# Worked example: an antibody Fv against an Ig-like domain

The target was an Ig-like domain-containing protein from *Nonomuraea*; the sequence used may be only one domain of it. The binder was an antibody Fv, a heavy variable domain (VH) paired with a light one (VL). Residues are numbered sequentially along each chain.

Target: MVGWCIAVLGAAMLAAPSTQAAGGYICVTGEFSQGRVSAENCAGNGLRDVTVIIWYGDAGTYTCRNATFYPLASHLEATGCAV

Starting design: VH: EVQLQESGPSLVKPSQTLSLTCSVTGDSISSKLWSWIRKFPGNKLEYMGYISYSGNTYYHPSLKSRISITRDTSKNQHYLQLSSVTTEDTATYYCANSEFDYWGEGTLVTVSA VL: DIVLTQSPATLSVTPGDSVSLSCRASQSVDNNLHWYQQKSHESPRLLIKYEDERHSGIPSRFSGSGSGTDFTLSINSVETEDFGMYFCQQIYTDFHTFGGGTKLEIK

Structure prediction before any mutation:
């Protein structure tokens, strides 16, 4: 999945261009602790000021200052994150 | 606080398999990505590969035929095996967390006949 | 692989001097570049992450700048504890690569 969407309702927010849409990820699982997100089965793009949506685990929508994406693992590490 | 510690033999003979353990405390290895890096004499650092939180492994192509990274989540350890070593594999071996803010102390492995 | 070229290879300075260390990438790595210090017999110490963000506990005399392909680590007023090796690392691809290092030594 390239780009990100909010699929909570399966509606017009799927590819939302939100005010934070510089880049983003949708991840199946993830953890949030002390401003850090570690997430798996992610699809998306962006390295700065990204929106990260986690479906399971520490589910929610996060805004993060920096991100490192591991395309082979589909794994995301992000920092400077807030709910 | 996260702590990492490498362990294993310091001397390995050519053609043998180098085997190292990374022991992690203060975090779960099944929640994050973990990396192996080595530093050759002359201060050259090489990223060897990683294991994802789900246990999938990814290896640098130059090592792909010789490297294996595995884990034991019940012991909170991950392991490096490098087969068919030569003297060119003499290096200090490190494990590190996904953010690279925690590194093990490193372990020097000398490959010598 | 993305090649990181660090220069100079050795930088000889007197404590109190201000210095700049260069890291040049063979292609853009955006802000996905880290800087490390490594002293003899120690593991690497993360100094600067994501080009310009100082890691927790790192003195303010260390700063990073650049973007894309040209990156600089600056040390304002070098202290005796700052001598050692400095490495850059790109984290833009799955197989992160390191620069060859700059040795900061006492003149």
């Amino acid at each position: 999945m390239v780009g990100w969407c909010i699929a909570v309702l399966g509606a017009a927010m799927l590819a939302a261009p939100s005010t934070q849409a510089a880049g983003g990820y949708i991840c199946v699982t993830g953890e949030f602790s002390q401003g850090r997100v570690s997430a798996e089965n992610c699809a998306g793009n962006g390295l700065r000021d990204v929106t990260v949506i986690i479906w399971y685990g520490d589910a929610g929508t996060y805004t993060c200052r920096n991100a490192t994406f591991y395309p082979l693992a589909s794994h995301l590490e992000a920092t400077g994150c807030a709910v | 606080e996260v702590q990492l510690q490498e362990s294993g033999p310091s001397l390995v003979k050519p053609s043998q398999t180098l085997s190292l353990t990374c022991s992690v405390t203060g975090d779960s290895i099944s929640s994050k990505l973990w990396s192996w890096i080595r530093k050759f004499p002359g201060n050259k650092l090489e990223y060897m590969g990683y294991i994802s939180y789900s246990g999938n492994t990814y290896y640098h192509p130059s090592l792909k035929s010789r490297i294996s990274i595995t884990r034991d989540t019940s012991k909170n350890q991950h392991y490096l095996q490098l087969s068919s070593v030569t003297t060119e594999d003499t290096a200090t071996y490190y494990c590190a967390n996904s953010e690279f803010d925690y590194w093990g102390e490193g372990t020097l492995v000398t490959v010598s006949a | 692989d993305i090649v990181l070229t660090q220069s100079p290879a050795t930088l000889s300075v007197t404590p109190g001097d201000s210095v700049s260390l260069s890291c040049r990438a063979s292609q853009s790595v955006d802000n996905n570049l880290h800087w490390y210090q490594q002293k003899s017999h120690e593991s690497p110490r993360l100094l600067i992450k994501y080009e310009d963000e100082r890691h927790s506990g790192i003195p303010s005399r260390f700063s990073g700048s650049g973007s894309g392909t040209d990156f600089t680590l600056s040390i304002n007023s070098v202290e005796t504890e700052d001598f050692g090796m400095y490495f850059c690392q790109q984290i833009y691809t799955d197989f992160h690569t390191f620069g060859g290092g700059t040795k900061l030594e006492i003149k």

Structures and outcomes alike were computed, not measured: each effect was judged by comparing how a structure prediction model rated the interface with and without the change. Whether any of these designs really binds is unknown.

In the starting model, VH lay over the target's strands around Glu31, Ser38, Glu40 and Glu77. VH Tyr50 and Tyr58 reached the loop at Leu72 and Ala73, while VH Asp101 formed a salt bridge with target Arg36. VL covered the neighboring surface. Its first loop met target Leu47 and Arg48, its second met Arg65, Asn66 and Thr68, and its third met Thr68 and the stretch from Tyr70 to Leu72. The site was therefore mixed, with arginines, glutamates, polar strand residues and a greasy loop. At each step below, replacements were made on the best design so far, called the parent.

1. The first step made one replacement in the third VL loop, D94N. It seemed to hurt binding, by the model's prediction, and the starting design remained the parent. VL Asp94 had packed against target Tyr70, Pro71 and Leu72, and its side chain had hydrogen-bonded to the backbone of Leu72. The model settled on no reliable placement for the variant, so its new contacts cannot be read. Asparagine is almost the same size as aspartate, so the lost negative charge is the likelier cause.

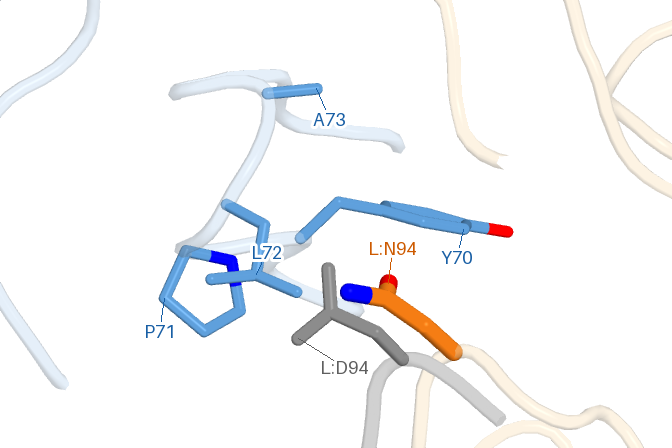
Close-up of VL D94N near target Tyr70, Pro71, Leu72 and Ala73, with the old side chain in gray, the new one in orange and the target's residues in blue. Throughout, dashed lines are the polar contacts of just the one model drawn; some don't hold up in repeat predictions, and the text doesn't count them.

2. The second step joined VH D101E + VL E53K. The predicted verdict was strongly destabilizing for binding, and the parent stayed as it was. VH Asp101 had held a salt bridge with target Arg36. VL Glu53 had held another with Arg65, plus a hydrogen bond to Asn66. Again the variant had no trustworthy pose. Lysine at VL 53 would probably have set positive charge against Arg65, whereas D101E kept its charge and only added length. The pair was tested together, so the blame cannot be divided.

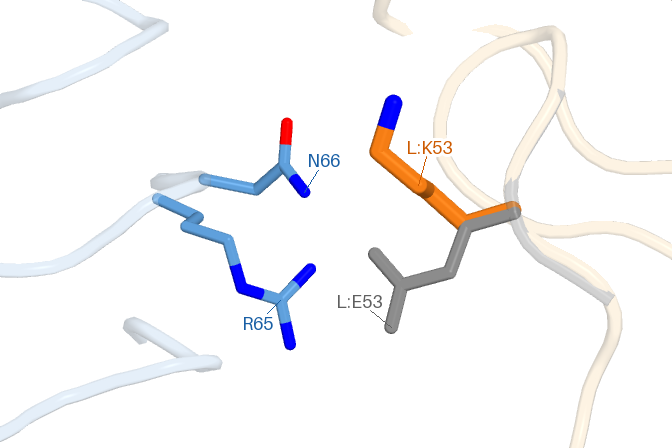
Close-up of VL E53K, laid onto the earlier design's pose, near target Arg65 and Asn66.

3. The third step joined VH I29L + VL N32Q. Adding the pair was predicted to make binding tighter, and both replacements passed into the new parent. VH residue 29 had no steady target contact before or after. VL Asn32 had only packed on target Leu47; Gln32 kept that contact and added hydrogen bonds to Thr68 and to the backbone of Ala67. The longer amide side chain probably reached polar groups that asparagine could not. VH Tyr58 lost its hydrogen bond to the backbone of Leu72, so the gain was not uniform, and I29L may have contributed.

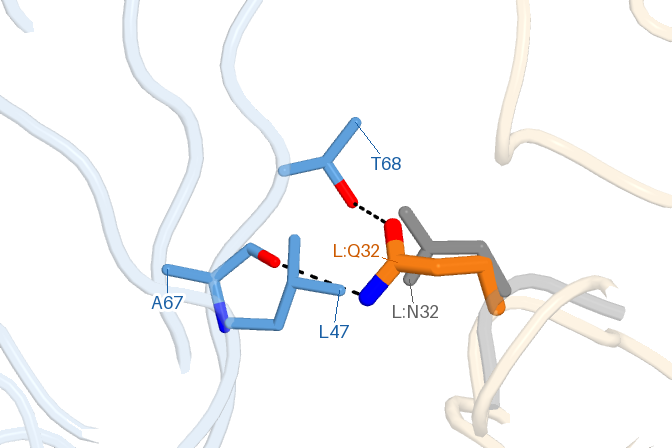
Close-up of VL N32Q near target Leu47, Ala67 and Thr68.

4. The fourth step was a single replacement, VL N31H. Its predicted effect on binding was neutral, and it was not carried forward. VL Asn31 had packed on target Arg48 and hydrogen-bonded to Asn66; His31 kept the packing but lost the hydrogen bond. Nearby, VL Asp30 gave up its salt bridge with Arg48, while VL Asp52 gained salt bridges with Arg48 and Arg65. These losses and gains may have roughly cancelled.

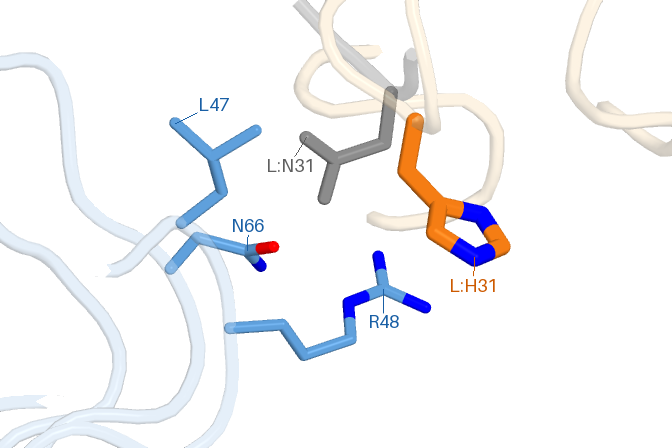
Close-up of VL N31H near target Leu47, Arg48 and Asn66.

5. The fifth step changed two neighbors in the first VH loop, S31Y + K32S. Scoring the pair suggested better binding to the target, again as a prediction, and both replacements joined the parent. VH Ser31 had packed on target Glu31 and made a backbone hydrogen bond to Ser38. Tyr31 lost that hydrogen bond but spread over Thr29, Gly30, Glu31, Ser38 and Glu40. VH residue 32 made only marginal contact in either form. The likely reason is the larger surface that tyrosine buried, although the two changes were not tested apart.

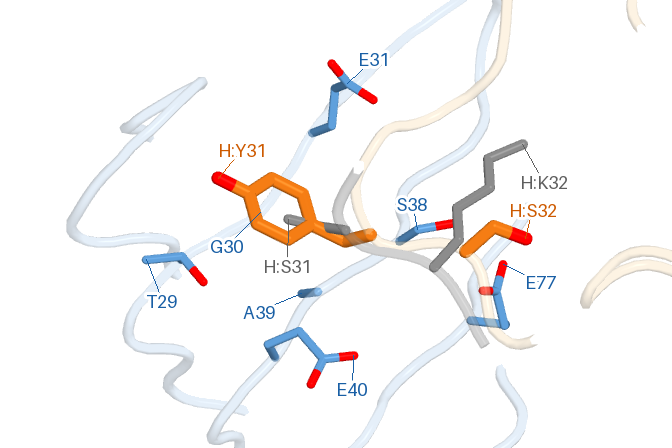
Close-up of VH S31Y and K32S near target Thr29, Gly30, Glu31, Ser38, Ala39, Glu40 and Glu77.

6. The sixth step joined VH S54N + VL Y50S. Looking at the pair, the predicted binding verdict was strongly unfavorable, and the parent was kept. VH Ser54 had hydrogen-bonded to target Glu40. VL Tyr50 had packed on Asn66, Ala67 and Thr79 and hydrogen-bonded to Thr68. No dependable pose emerged for the variant. Serine is far too small to replace the tyrosine's packing, which is a plausible cause, but S54N was present too and cannot be cleared.

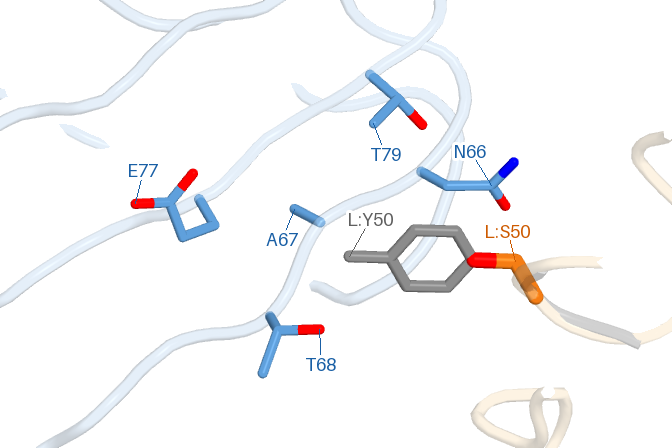
Close-up of VL Y50S, laid onto the earlier design's pose, near target Asn66, Ala67, Thr68, Glu77 and Thr79.

7. The seventh step placed a tryptophan in each chain, VH Y58W + VL Q32W. The pair seemed to hurt binding badly in the prediction, and neither replacement was kept. VH Tyr58 had packed on target Leu72. VL Gln32 had packed on Leu47 and hydrogen-bonded to Thr68 and to the backbone of Ala67. The model gave no reliable pose for the variant. Tryptophan is much bulkier than glutamine and cannot replace its amide hydrogen bonds, so Q32W is a reasonable suspect, though not a proven one.

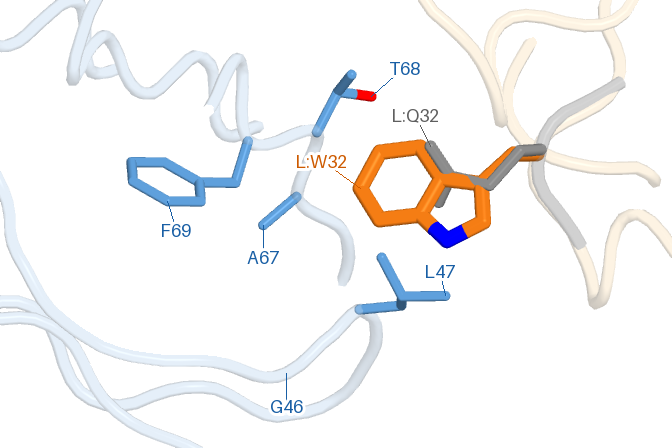
Close-up of VL Q32W, laid onto the earlier design's pose, near target Gly46, Leu47, Ala67, Thr68 and Phe69.

8. The eighth step returned to the first VH loop with S28H + S32N. The predicted verdict was neutral for binding, and the parent did not change. VH Ser28 had only grazed target Glu31, and His28 had no lasting contact at all. VH residue 32 brushed Glu77 as serine and did the same as asparagine. Side chains that touch so little of the target probably have little influence on it.

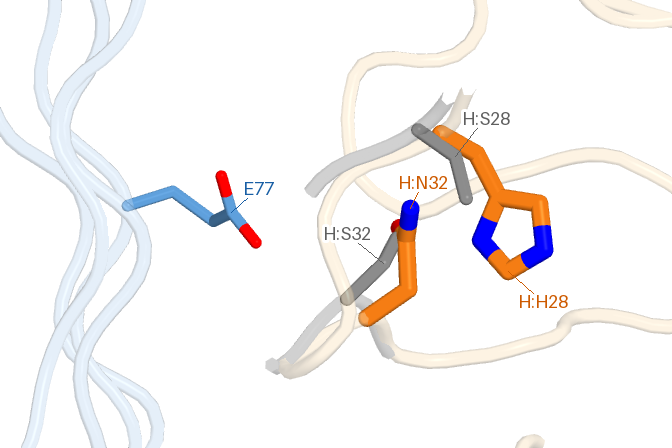
Close-up of VH S28H and S32N near target Glu77.

9. The ninth step made one replacement in the third VH loop, E99F. Adding it was predicted to make binding tighter, and it entered the parent. VH Glu99 had packed on target Arg36 and Glu77, but its negative charge sat close to that of Glu77. Phe99 kept both contacts and added Thr79. With no other change involved, the gain belongs to this position. It probably came from removing the like charge while adding a broad nonpolar surface.

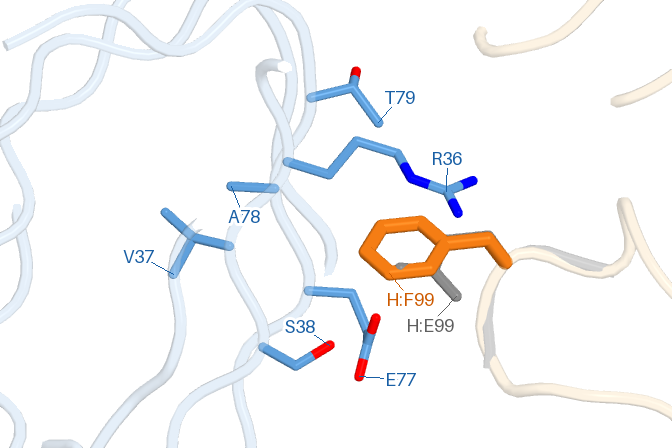
Close-up of VH E99F near target Arg36, Val37, Ser38, Glu77, Ala78 and Thr79.

10. The tenth step joined VH S52A + S98R. The predicted effect on binding was strongly negative, and the parent stayed in place. VH Ser98 had hydrogen-bonded to target Glu77 and packed on it. Arg98 kept the packing and appeared to gain a salt bridge with Glu77 and a hydrogen bond to Ser38. VH residue 52 touched the target only lightly, and VH Ser54 lost its hydrogen bond to Glu40. On paper the new contacts look attractive, and they do not explain so large a loss.

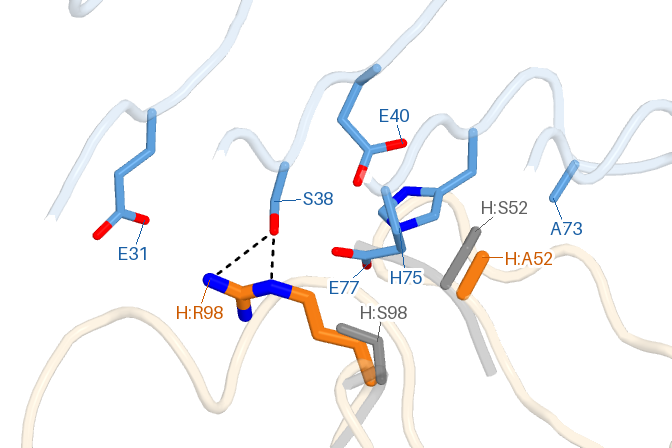
Close-up of VH S98R and S52A near target Glu31, Ser38, Glu40, Ala73, His75 and Glu77.

11. The eleventh step joined VH S98D + VL Y92N. Scoring the pair suggested unchanged binding to the target, as far as the model could tell, and neither replacement was adopted. VH Asp98 exchanged serine's hydrogen bond to target Glu77 for new ones to Ser38 and His75, but set a like charge near Glu77. VL Tyr92 had packed on Leu47, which Asn92 scarcely reached. The new hydrogen bonds may have offset the losses.

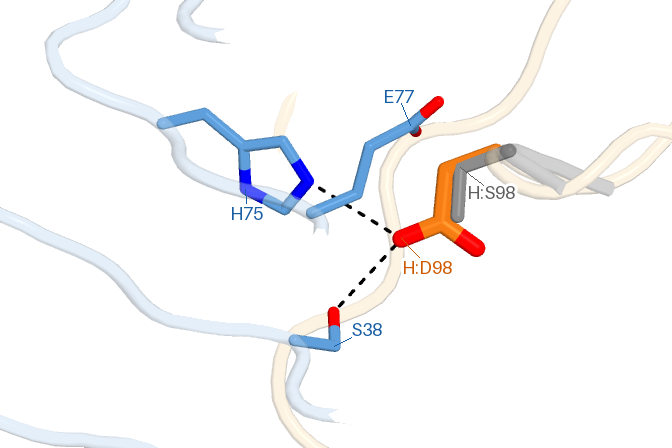
Close-up of VH S98D near target Ser38, His75 and Glu77.

12. The twelfth step was VL I91V alone. Looking at this replacement, the predicted binding verdict was neutral, and the parent kept its isoleucine. VL Ile91 had packed on target Thr68, and Val91 did the same. Both side chains are branched and nonpolar, and the slightly smaller one apparently filled the role equally well.

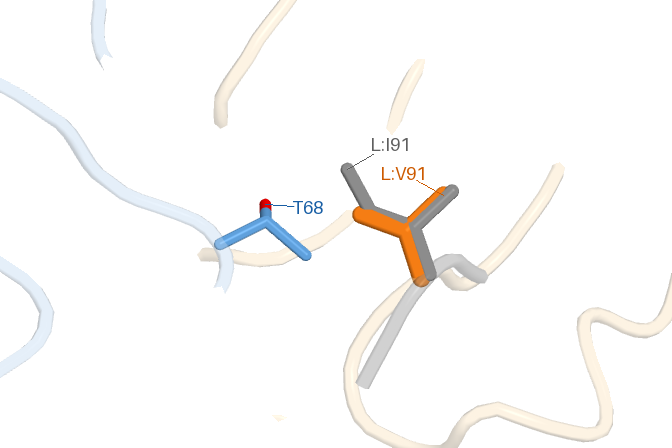
Close-up of VL I91V near target Thr68.

13. The thirteenth step joined VL Q32N + H96K, the first of which restored the starting residue. The pair seemed to hurt binding, by prediction, and was set aside. VL Asn32 kept the hydrogen bond to target Thr68 but lost the one to the backbone of Ala67 and the packing on Leu47. VL Lys96 still packed on Tyr70 but lost the hydrogen bond that His96 had made there. Asparagine's shorter reach probably mattered, with an unknown share due to H96K.

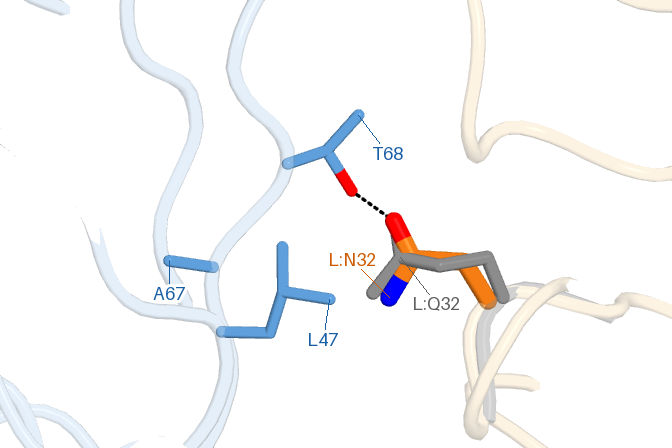
Close-up of VL Q32N near target Leu47, Ala67 and Thr68.

14. The fourteenth step combined VH Y53K + VL D30E + N31H. The predicted verdict was neutral for binding, and none of the three was carried forward. VH Lys53 packed on target Glu40 as the tyrosine had. VL Glu30 still packed on Leu47 but lost aspartate's salt bridge with Arg48. VL His31 lost the hydrogen bond to Asn66 and gained one to Arg48. VL Asp52 formed salt bridges with Arg48 and Arg65, which may have made up for the charge contact lost at VL 30.

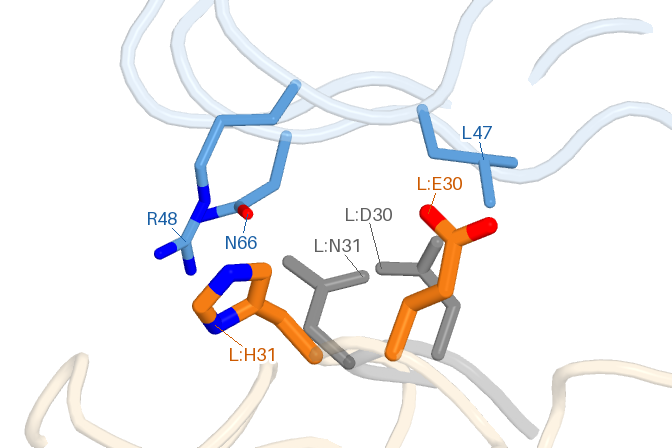
Close-up of VL N31H and D30E near target Leu47, Arg48 and Asn66.

15. The fifteenth step combined VH Y58F + VL I91V + Y92L. Adding all three was predicted to make binding no different, and the parent was retained. VH Phe58 packed on target Leu72 as Tyr58 had, VL Val91 stayed on Thr68, and VL Leu92 stayed on Leu47. Each replacement was nonpolar and preserved the packing of the residue it replaced, which probably explains the flat result.

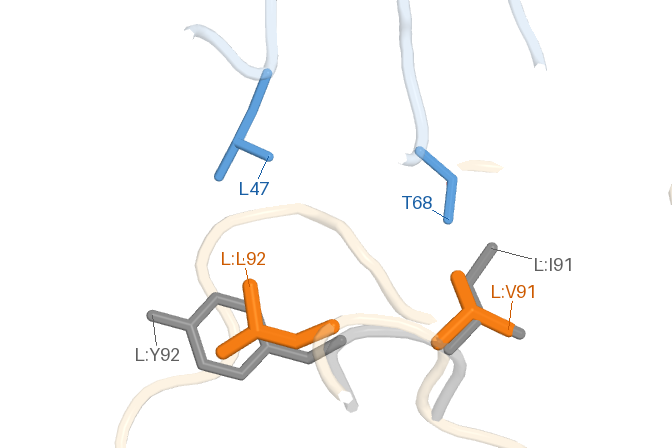
Close-up of VL I91V and Y92L near target Leu47 and Thr68.

16. The sixteenth step combined VH S52T + VL D30E + H55D. The predicted effect on binding was positive, and all three replacements entered the parent. VH Thr52 made the same light contacts as serine. VL Glu30 again packed on target Leu47 without the salt bridge to Arg48. VL Asp55 came just within reach of Arg36, where its negative charge may have helped. VH Tyr58 also regained its hydrogen bond to the backbone of Leu72. The contacts do not show which replacement mattered most.

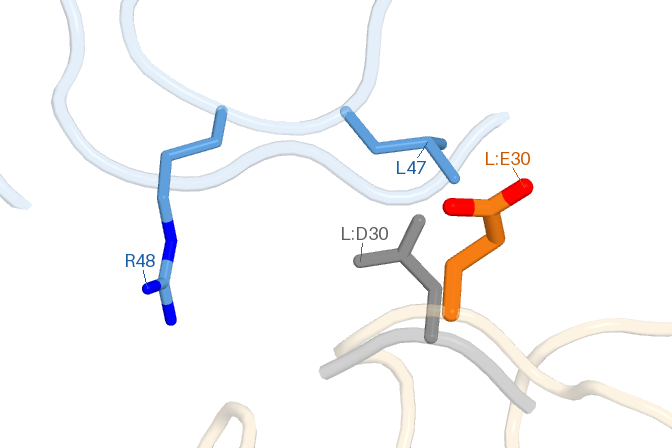
Close-up of VL D30E near target Leu47 and Arg48.

This last parent was the best design overall, and was predicted to be far better than the start. It carried VH I29L, S31Y, K32S, S52T and E99F, with VL D30E, N32Q and H55D.

Final design: VH: EVQLQESGPSLVKPSQTLSLTCSVTGDSLSYSLWSWIRKFPGNKLEYMGYITYSGNTYYHPSLKSRISITRDTSKNQHYLQLSSVTTEDTATYYCANSFFDYWGEGTLVTVSA VL: DIVLTQSPATLSVTPGDSVSLSCRASQSVENQLHWYQQKSHESPRLLIKYEDERDSGIPSRFSGSGSGTDFTLSINSVETEDFGMYFCQQIYTDFHTFGGGTKLEIK

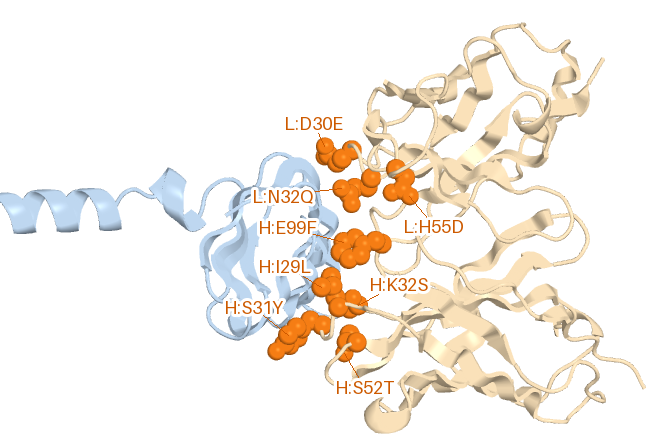
The whole final complex, with the target in pale blue, the binder in pale orange and the side chains that differ from the start as orange spheres.

**What this target wants from a binder**

The predictions favor a binder that matches the target's mixed surface patch by patch. The clearest evidence comes from replacements tested alone. At VH 99, beside target Arg36, Glu77 and Thr79, a large aromatic side chain was favored over an acidic one. At VL 94, by the loop from Tyr70 to Leu72, aspartate was favored over its neutral look-alike.

Other lessons are less certain because replacements came together. VL 32 appears to want glutamine, long enough to reach Ala67 and Thr68; the pairs containing asparagine or tryptophan there fared worse. VH 31 appears to suit a tyrosine, which can spread across Thr29 to Glu31, Ser38 and Glu40. VL 50 probably needs its tyrosine, and VL 53 probably needs an acid facing Arg65.

Some positions were forgiving. VL 31 accepted asparagine or histidine, and VL 91 accepted isoleucine or valine. In combinations, VL 92 tolerated smaller side chains and VH 58 tolerated phenylalanine.

The predictions advise against positive charge near the target's arginines, small residues where an aromatic one packs, and tryptophan at VL 32 or VH 58. They also advise caution with arginine at VH 98: its pair fared very badly despite an apparent salt bridge, a reminder that a longer list of contacts does not guarantee a better predicted binder.